# Reading a Binder Surface on Serine O-Acetyltransferase, Edit by Edit

The surface to be covered is a patch of strands and loops with two characters. One part is greasy, lined with isoleucine, valine, leucine and methionine side chains; around it lie polar asparagines, serine and threonine, with positively charged lysines and an arginine. What should a small helical protein place against each part?

The target is serine O-acetyltransferase from the Bacillus cereus group, an enzyme that helps make cysteine by acetylating serine. The binder is a minibinder of three helices. All structures and outcomes here are computed predictions; nothing has been measured.

Target sequence: MNIFITGADIGISAKIGEGLNIRHTNGIVIGNGVVIGKNCTILHQVTLGERYGDGSDPLHAYPIVGDNVVISTGVKIIGGISIGNNVMIGANAVVVKDVPANNIAIGIPAVNKLKKIEEVIK

Starting binder sequence: SAEFIQNIINAFQEELLKQPTFEDAAEVYKKHIENLKKLIEELEEGSEEYEAAVEWLEIVEIEHELLLEMIAAQ

Predicted complex (target, then binder):
Amino acid sequence: MNIFITGADIGISAKIGEGLNIRHTNGIVIGNGVVIGKNCTILHQVTLGERYGDGSDPLHAYPIVGDNVVISTGVKIIGGISIGNNVMIGANAVVVKDVPANNIAIGIPAVNKLKKIEEVIK
Amino acid sequence: SAEFIQNIINAFQEELLKQPTFEDAAEVYKKHIENLKKLIEELEEGSEEYEAAVEWLEIVEIEHELLLEMIAAQ
């Protein structure tokens, strides 16, 4: 697999493990402090970035992503959080807390309410 | 409209979060894809609803494929 940086903004200091699969490069942003493990997949419109700092420059908190993680379209992973191995992050999720290994993470934006949405936030 | 597909997406994602294993989640994907394909057959080609459903189908088919690969690699 070849990584082609067309329409992607990948920080030169990011640490990316072997076997990264990028299905579409459009709209991908990976910050300088990001760490990505082996055999991950990233779809388009994905951002992996720092949370705005607390003023203790030059320290920046960036995501650390494990091995065999799938990051679907439109996902935002923000801040100094850890994504465990063998995780799938579903389309348009906004991930701001750690995700344990062997899990599926989904953020659901509420555009029009359904009763079922209340069950998800438990 | 955007509300049309978003309601369908919300229902799918709600069901997906209830599943205890990747294998159970993959079955939810499979059923959702089957239902989307049937829905698309009933929609007027070129309508906003048709285009939105086709775009979502493309996303979930890729997610399902990748989930199955994750399962196989364990």

In the starting model, the binder's helix 1 sets Gln13, Leu16 and Leu17 against the target's Ile106. Phe22, opening helix 2, lies against the target's Asn86, Asn102, Asn103 and Ile104. Helix 3 does the rest: Trp56 meets Ala91, Ile62 meets Leu43, Leu66 meets Thr41 and Val70, Leu67 meets Met88, and Met70 covers Val70, Asn86, Val87 and Met88. Two acids add polar contacts: Glu63 hydrogen-bonds to Ser72 and to the backbone of Ala91, and Glu65 forms a salt bridge with Arg23.

This is the first working design. Each candidate is compared with the working design of the moment and replaces it only if predicted to bind better.

## W56F

Trp56 sits on the binder's helix 3, against the target's Ala91. What happens if this large aromatic side chain becomes a smaller one?

Prediction: the candidate comes out behind. Trp56 touches Ala91, whereas Phe56 holds no lasting contact with the target. A plausible reading is that phenylalanine, still aromatic but smaller, fills less of the space beside Ala91. The working design keeps Trp56.

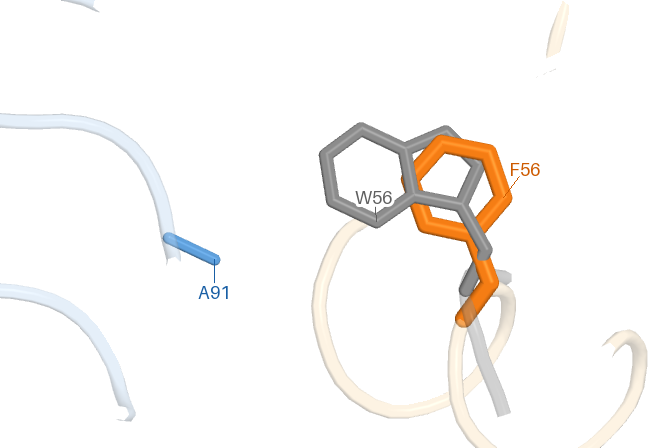
Close-up of W56F beside the target's Ala91, with the old side chain gray, the new one orange and the target residue blue. Only one of the repeated predictions is pictured each time, with dashes for its possible hydrogen bonds; the discussion ignores those that don't recur across predictions.

## L67Y

Leu67, also on helix 3, rests against the target's Met88. Can a tyrosine, larger and carrying a hydroxyl, take its place?

Prediction: this candidate is far less likely to bind, by the model. The leucine's contact with Met88 is nonpolar against nonpolar. With Tyr67, the model cannot settle on a placement for the binder, so there is no reliable new contact to interpret. The added bulk and polarity may suit this spot poorly, but that is an inference. Leu67 stays.

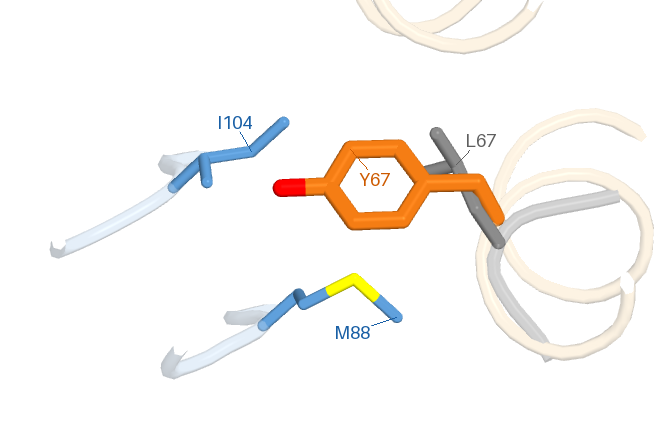
Close-up of L67Y, with the variant laid onto the earlier design's pose and the target's Met88 and Ile104 drawn.

## K31E

Lys31 lies on helix 2 and touches nothing on the target. Does reversing its charge matter?

Prediction: the candidate comes out ahead. Glu31 makes no target contact either, so nothing at the position itself explains the gain. The changes appear elsewhere: the backbones of the binder's Leu16 and Gln19 now hydrogen-bond to the target's Lys115, and Pro20 pairs backbone to backbone with Lys116. Phe22 gives up its contacts with Asn86 and Asn103. How the edit would cause these shifts is unclear. Glu31 joins the working design.

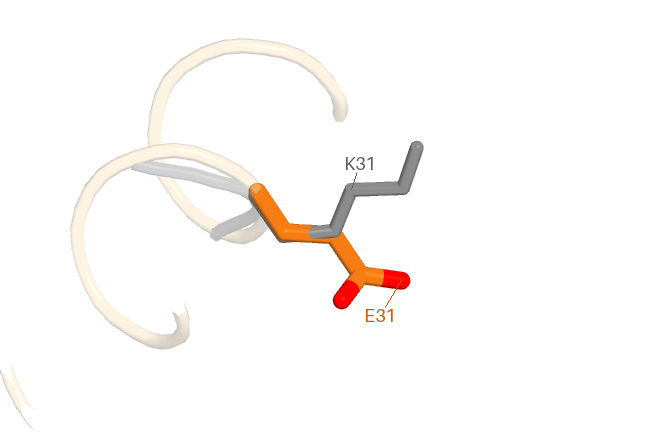
Close-up of K31E, with the old binder laid onto the new pose and no target residue close enough to be drawn.

## T21S

Thr21 is in the loop between helices 1 and 2, against the target's Lys116. Serine keeps the hydroxyl but drops a methyl group. Is that methyl worth having?

Prediction: the edit is expected to reduce affinity. Ser21 loses the contact with Lys116, in keeping with its smaller size. The backbone hydrogen bonds from Leu16 and Gln19 to Lys115, and from Pro20 to Lys116, vanish too, while Phe22 regains Asn86 and Asn103. Thr21 is retained.

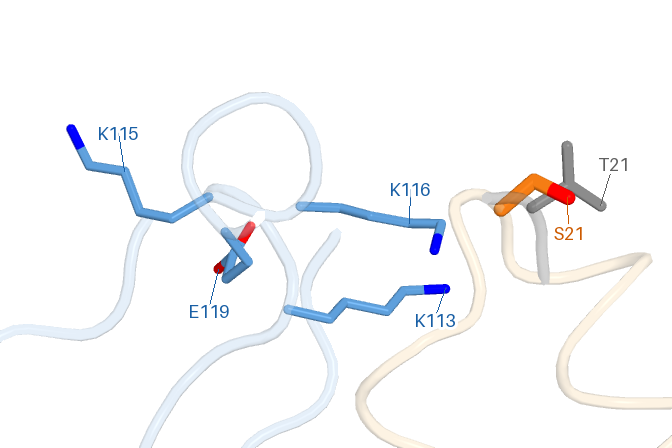
Close-up of T21S, with the target's Lys113, Lys115, Lys116 and Glu119 drawn.

## L17P

Leu17, on helix 1, now reaches the target's Ile106 and Lys113, and its backbone hydrogen-bonds to Lys115. What would proline do here?

Prediction: the candidate is predicted to bind far worse. No dependable pose emerges with Pro17, so the old contacts cannot be traced to new ones. Proline has no backbone N–H to offer and tends to disrupt helices, which is a likely reason for the drop. Leu17 remains in the working design.

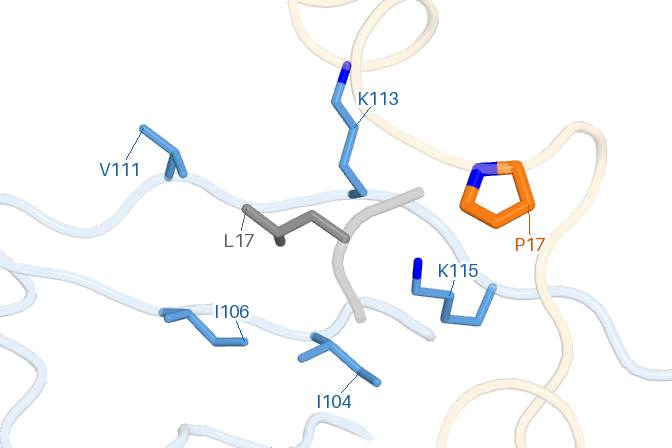
Close-up of L17P, with the variant laid onto the earlier design's pose and the target's Ile104, Ile106, Val111, Lys113 and Lys115 drawn.

## L17V, E63D, E65N, Q74R

Four edits arrive together. L17V trims a helix 1 side chain, E63D shortens an acid on helix 3, E65N removes a charge there, and Q74R puts a positive charge at the binder's C-terminal end. Can the interface absorb them all?

Prediction: it comes out far behind. The whole pose shifts. Val17 still meets Ile106 but swaps Lys113 for Asn112 and loses its backbone bond to Lys115. Asp63 keeps both hydrogen bonds, to Ser72 and to the backbone of Ala91. Asn65 has no contact where Glu65 had a salt bridge with Arg23, as expected when a charge is removed. Gln74 lay against Ile117; Arg74 only grazes Asn102. The edits cannot be judged separately, and none is kept.

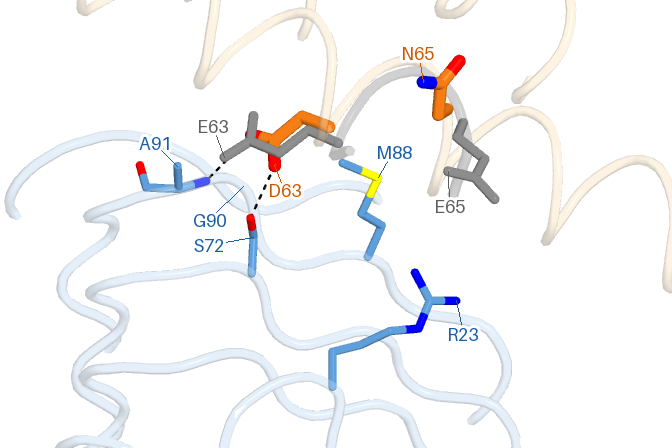
Close-up of E63D and E65N, with the target's Arg23, Ser72, Met88, Gly90 and Ala91 drawn.

## I59L

Ile59 on helix 3 lightly brushes the target's Ser72, Thr73 and Ala91. Leucine has the same atoms arranged differently. Does the shape matter?

Prediction: the candidate is less likely to bind, by the model. Yet Leu59 makes a firmer contact with Thr73 than Ile59 did. The listed contacts therefore do not explain the result, and a gain in one contact need not mean a gain overall. Ile59 holds its place.

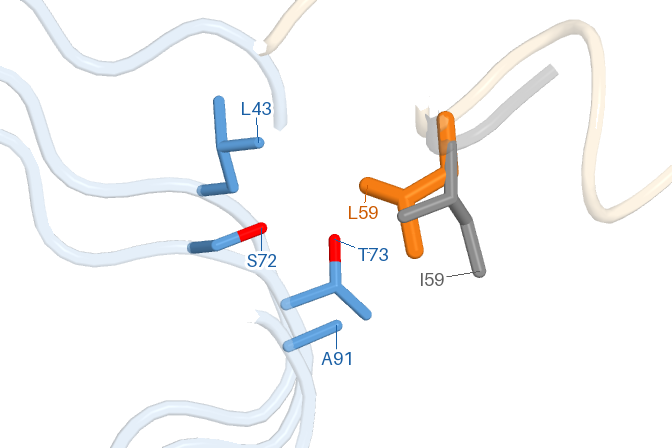
Close-up of I59L, with the target's Leu43, Ser72, Thr73 and Ala91 drawn.

## Q19Y

Gln19 is in the loop after helix 1, and it is its backbone, not its side chain, that hydrogen-bonds to the target's Lys115. Is the side chain then free to change?

Prediction: the edit is expected to reduce affinity by a wide margin. Tyr19 has no lasting contact with the target, and the backbone bond to Lys115 is gone. Perhaps the bulky ring does not fit while the loop stays in its bonding position. Gln19 is kept.

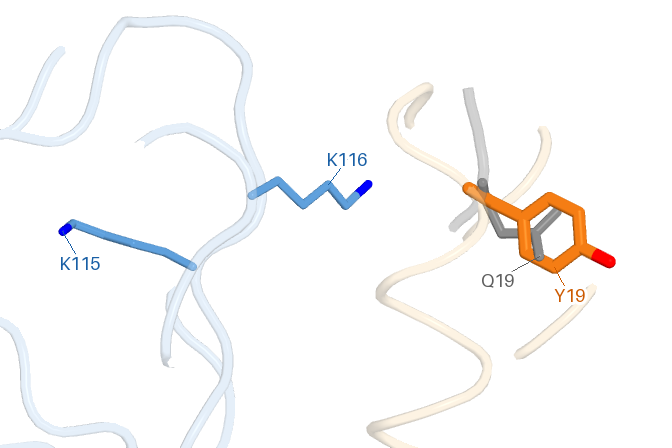
Close-up of Q19Y, with the target's Lys115 and Lys116 drawn.

## L17K

Back to Leu17, which touches the target's Ile106 and Lys113 and bonds through its backbone to Lys115. Lysine is long and flexible, but charged. Will length be enough?

Prediction: the candidate comes out far behind. Lys17 still rests against Ile106, but the contact with Lys113 and the backbone bond to Lys115 are lost. Leu16 also loses its bond to Lys115, and Gln19's backbone switches from Lys115 to Lys113. A positive charge close to the target's own lysines is a reasonable suspect. Leu17 stays.

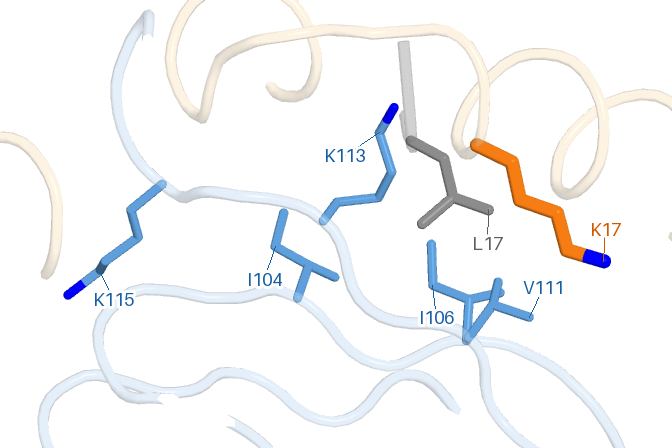
Close-up of L17K, with the target's Ile104, Ile106, Val111, Lys113 and Lys115 drawn.

## F22M

Phe22, at the start of helix 2, covers the target's Asn102, Ile104 and Lys115. Methionine is also nonpolar, but has no ring. Can it stand in?

Prediction: it is predicted to bind far worse. Met22 keeps Ile104 and Lys115 but lets go of Asn102. The backbone hydrogen bonds from Leu16 to Lys115 and from Pro20 to Lys116 also disappear. The flat aromatic ring probably covers this mixed surface better than a flexible chain. Phe22 remains.

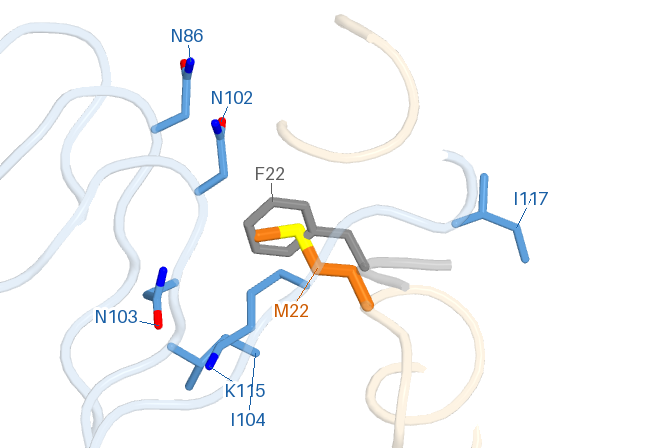
Close-up of F22M, with the target's Asn86, Asn102, Asn103, Ile104, Lys115 and Ile117 drawn.

## E63H

Glu63 on helix 3 reaches the target's Ser72 and the backbone of Ala91 with hydrogen bonds from its side chain. Histidine can hydrogen-bond too. Is that sufficient?

Prediction: the candidate is far less likely to bind, by the model. With His63 the binder has no trustworthy placement, so whether either bond survives is unknown. Histidine lacks glutamate's negative charge and differs in shape, which may be why it is a poor substitute. Glu63 stays in the working design.

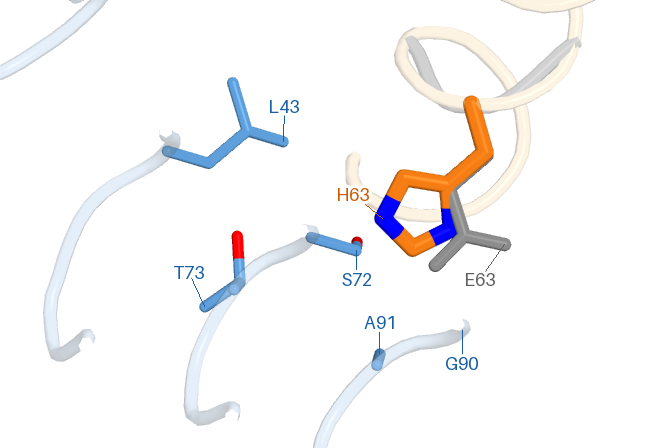
Close-up of E63H, with the variant laid onto the earlier design's pose and the target's Leu43, Ser72, Thr73, Gly90 and Ala91 drawn.

## I62E

Ile62 on helix 3 sits against the target's Leu43, a greasy pairing. Arg23 and His24 are nearby. What does a negative charge do here?

Prediction: the edit is expected to enhance affinity. Glu62 keeps the contact with Leu43 and adds a salt bridge to Arg23 and a hydrogen bond to His24. Around it, Leu66 now touches Arg23 and Leu43, and Glu69 forms its own salt bridge with Arg23; Leu16 loses Ile106. Opposite charges meeting at Arg23 offer a sensible explanation. Glu62 is carried forward.

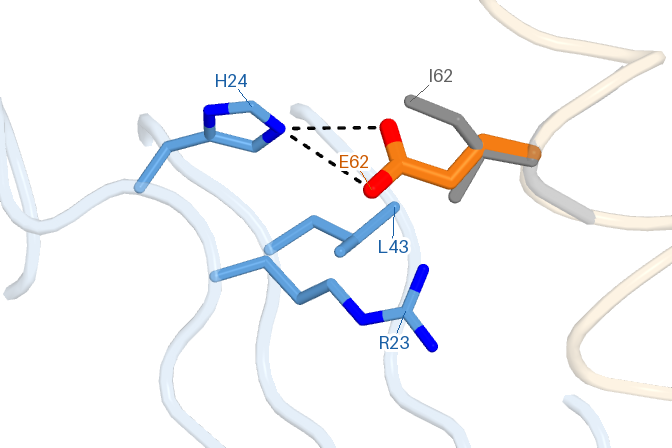
Close-up of I62E, with the target's Arg23, His24 and Leu43 drawn.

## Q74Y

Gln74 is the binder's last residue, just brushing the target's Asn86. Could an aromatic ring find more to hold at this loose end?

Prediction: the candidate comes out far behind. Tyr74 finds no stable contact, and the binder's pose shifts as a whole. So small a lost contact does not account for so large a drop, and the reason stays open. Gln74 is retained.

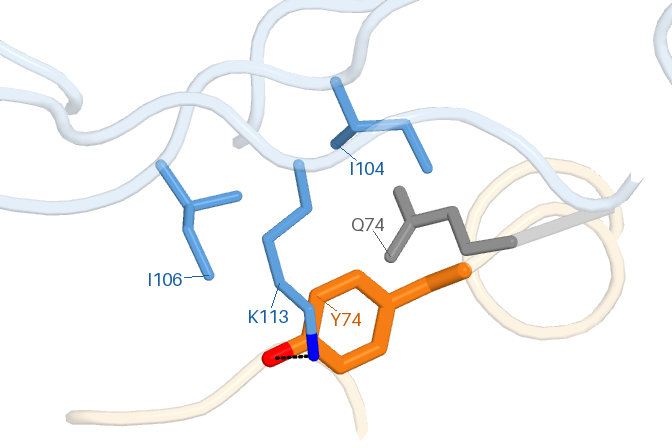
Close-up of Q74Y, with the old binder laid onto the new pose and the target's Ile104, Ile106 and Lys113 drawn.

## F22Y

Phe22 now lies against the target's Asn102, Asn103, Ile104 and Lys115. Tyrosine keeps the ring and adds a hydroxyl. With asparagines all around, is that an improvement?

Prediction: it is predicted to bind worse. Tyr22 does gain side-chain hydrogen bonds to the backbones of Asn86 and Asn103, and still covers Asn102, Ile104 and Lys115. The cost of burying a polar hydroxyl may outweigh those bonds, though the contacts alone do not show it. Phe22 holds on.

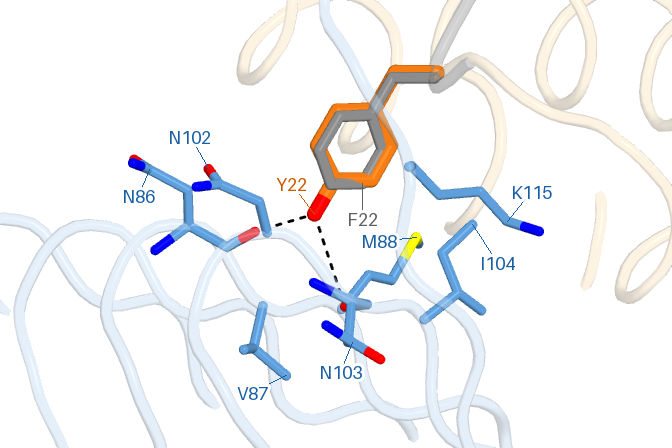
Close-up of F22Y, with the target's Asn86, Val87, Met88, Asn102, Asn103, Ile104 and Lys115 drawn.

## L16E, L17Y, F22T, E23I

Here L16E and L17Y alter helix 1, while F22T and E23I alter the start of helix 2. Leu16 touches the target's Ile104, Leu17 touches Ile106 and Lys113, and both bond through their backbones to Lys115. Phe22 covers Asn102, Asn103, Ile104 and Lys115; Glu23 merely skims Lys116 and Glu118. What survives?

Prediction: the candidate is expected to have far lower affinity. No credible pose remains at any of the four positions. Putting polar groups where three nonpolar side chains met the target is a likely contributor, but the edits cannot be separated. All four are dropped.

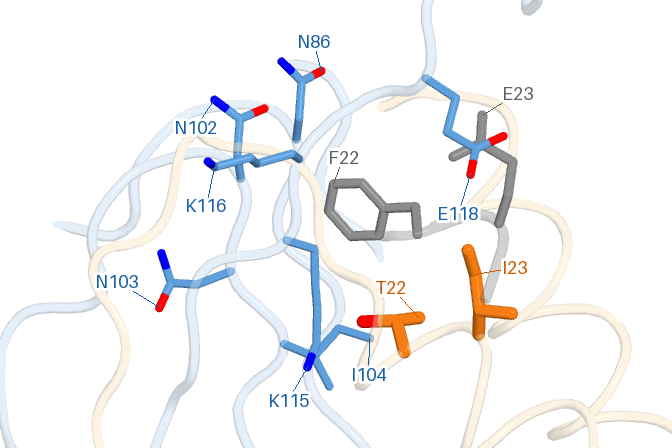
Close-up of F22T and E23I, with the variant laid onto the earlier design's pose and the target's Asn86, Asn102, Asn103, Ile104, Lys115, Lys116 and Glu118 drawn.

## L17M, E23D, E63G, L67E

Another group of four: L17M is a mild swap on helix 1, E23D shortens an acid on helix 2, and on helix 3 E63G removes a side chain while L67E turns a greasy one acidic. Does the mildness of some offset the rest?

Prediction: far behind the working design. The model gives no firm position for the binder. Before the edits, Glu63 hydrogen-bonds to Ser72 and Ala91's backbone, and Leu67 covers Met88. Glycine has no side chain to make Glu63's bonds, a probable part of the loss, but no single edit can be blamed. None is adopted.

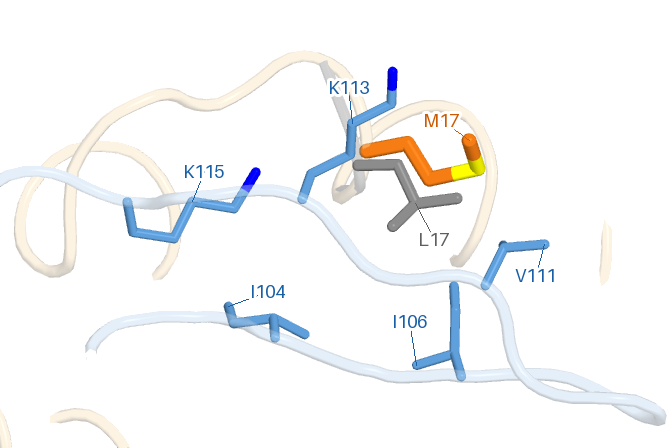
Close-up of L17M, with the variant laid onto the earlier design's pose and the target's Ile104, Ile106, Val111, Lys113 and Lys115 drawn.

## Q13E, E23K, V28Y, A73N

Q13E adds a negative charge on helix 1, where Gln13 meets the target's Ile106. E23K reverses a charge and V28Y adds a ring, both on helix 2; A73N adds a polar group near the end of helix 3. What do they do together?

Prediction: the candidate comes out ahead. Glu13 still touches Ile106. Lys23 loses Glu23's faint touch on Lys116 and Glu118, Tyr28 meets nothing on the target, just like Val28, and Asn73 lightly touches Asn68. Glu63 also gains contact with Met88. These small changes do not explain the gain, and the credit cannot be divided. All four edits are carried forward.

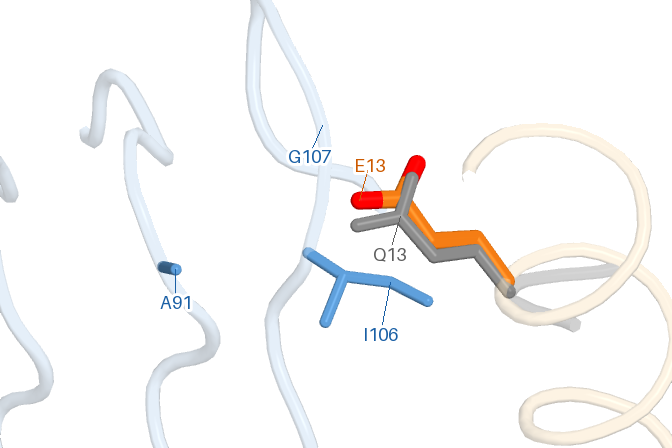
Close-up of Q13E, with the target's Ala91, Ile106 and Gly107 drawn.

## The Final Design

The working design is now the overall best, predicted to bind far better than the starting binder. It carries K31E, I62E, Q13E, E23K, V28Y and A73N, and its modelled interface is confident.

Final binder sequence: SAEFIQNIINAFEEELLKQPTFKDAAEYYKEHIENLKKLIEELEEGSEEYEAAVEWLEIVEEEHELLLEMIANQ

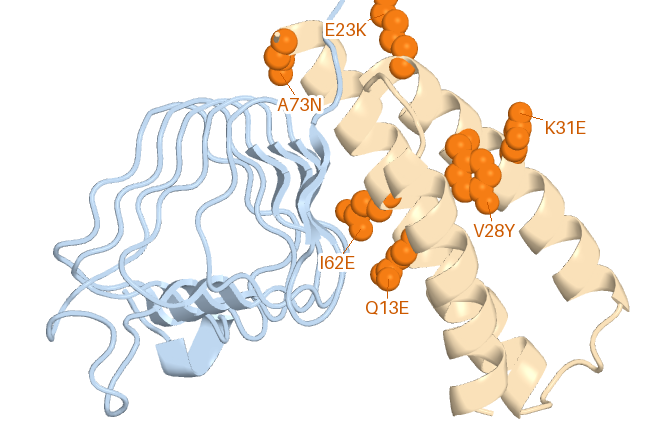
The whole final complex, with the target pale blue, the binder pale orange and the side chains that differ from the start shown as orange spheres.

## What This Target Wants from a Binder

The predictions favor a nonpolar core. Leucine at binder position 17 suits the target's Ile106 and the strand around it: proline and lysine each fall far behind, and valine, tyrosine and methionine appear only in losing groups. Phenylalanine at 22 is best among those tried against Asn102, Asn103, Ile104 and Lys115; tyrosine trails it and methionine trails it badly. Leucine at 67 is favored over tyrosine beside Met88, and tryptophan at 56 over phenylalanine near Ala91. Leu66 and Met70, never edited, cover much of the remaining greasy surface.

Around that core, acids belong opposite the target's Arg23. Glu62 is the clearest case, as it was tried alone; Glu65 and Glu69 reach the same arginine in the final model. Glu63 serves Ser72 and the backbone of Ala91, and histidine there is strongly disfavored.

The turn between helices 1 and 2 works largely through its backbone, which meets Lys115 and Lys116. There the predictions favor keeping Gln19 and Thr21.

Best avoided are proline or a positive charge at 17, a lost ring at 22, and tyrosine at 19, 67 or 74. Some preferences, such as isoleucine over leucine at 59 and glutamate over lysine at 31, are predicted without a clear contact to explain them, and the benefit of the last four edits belongs to the group.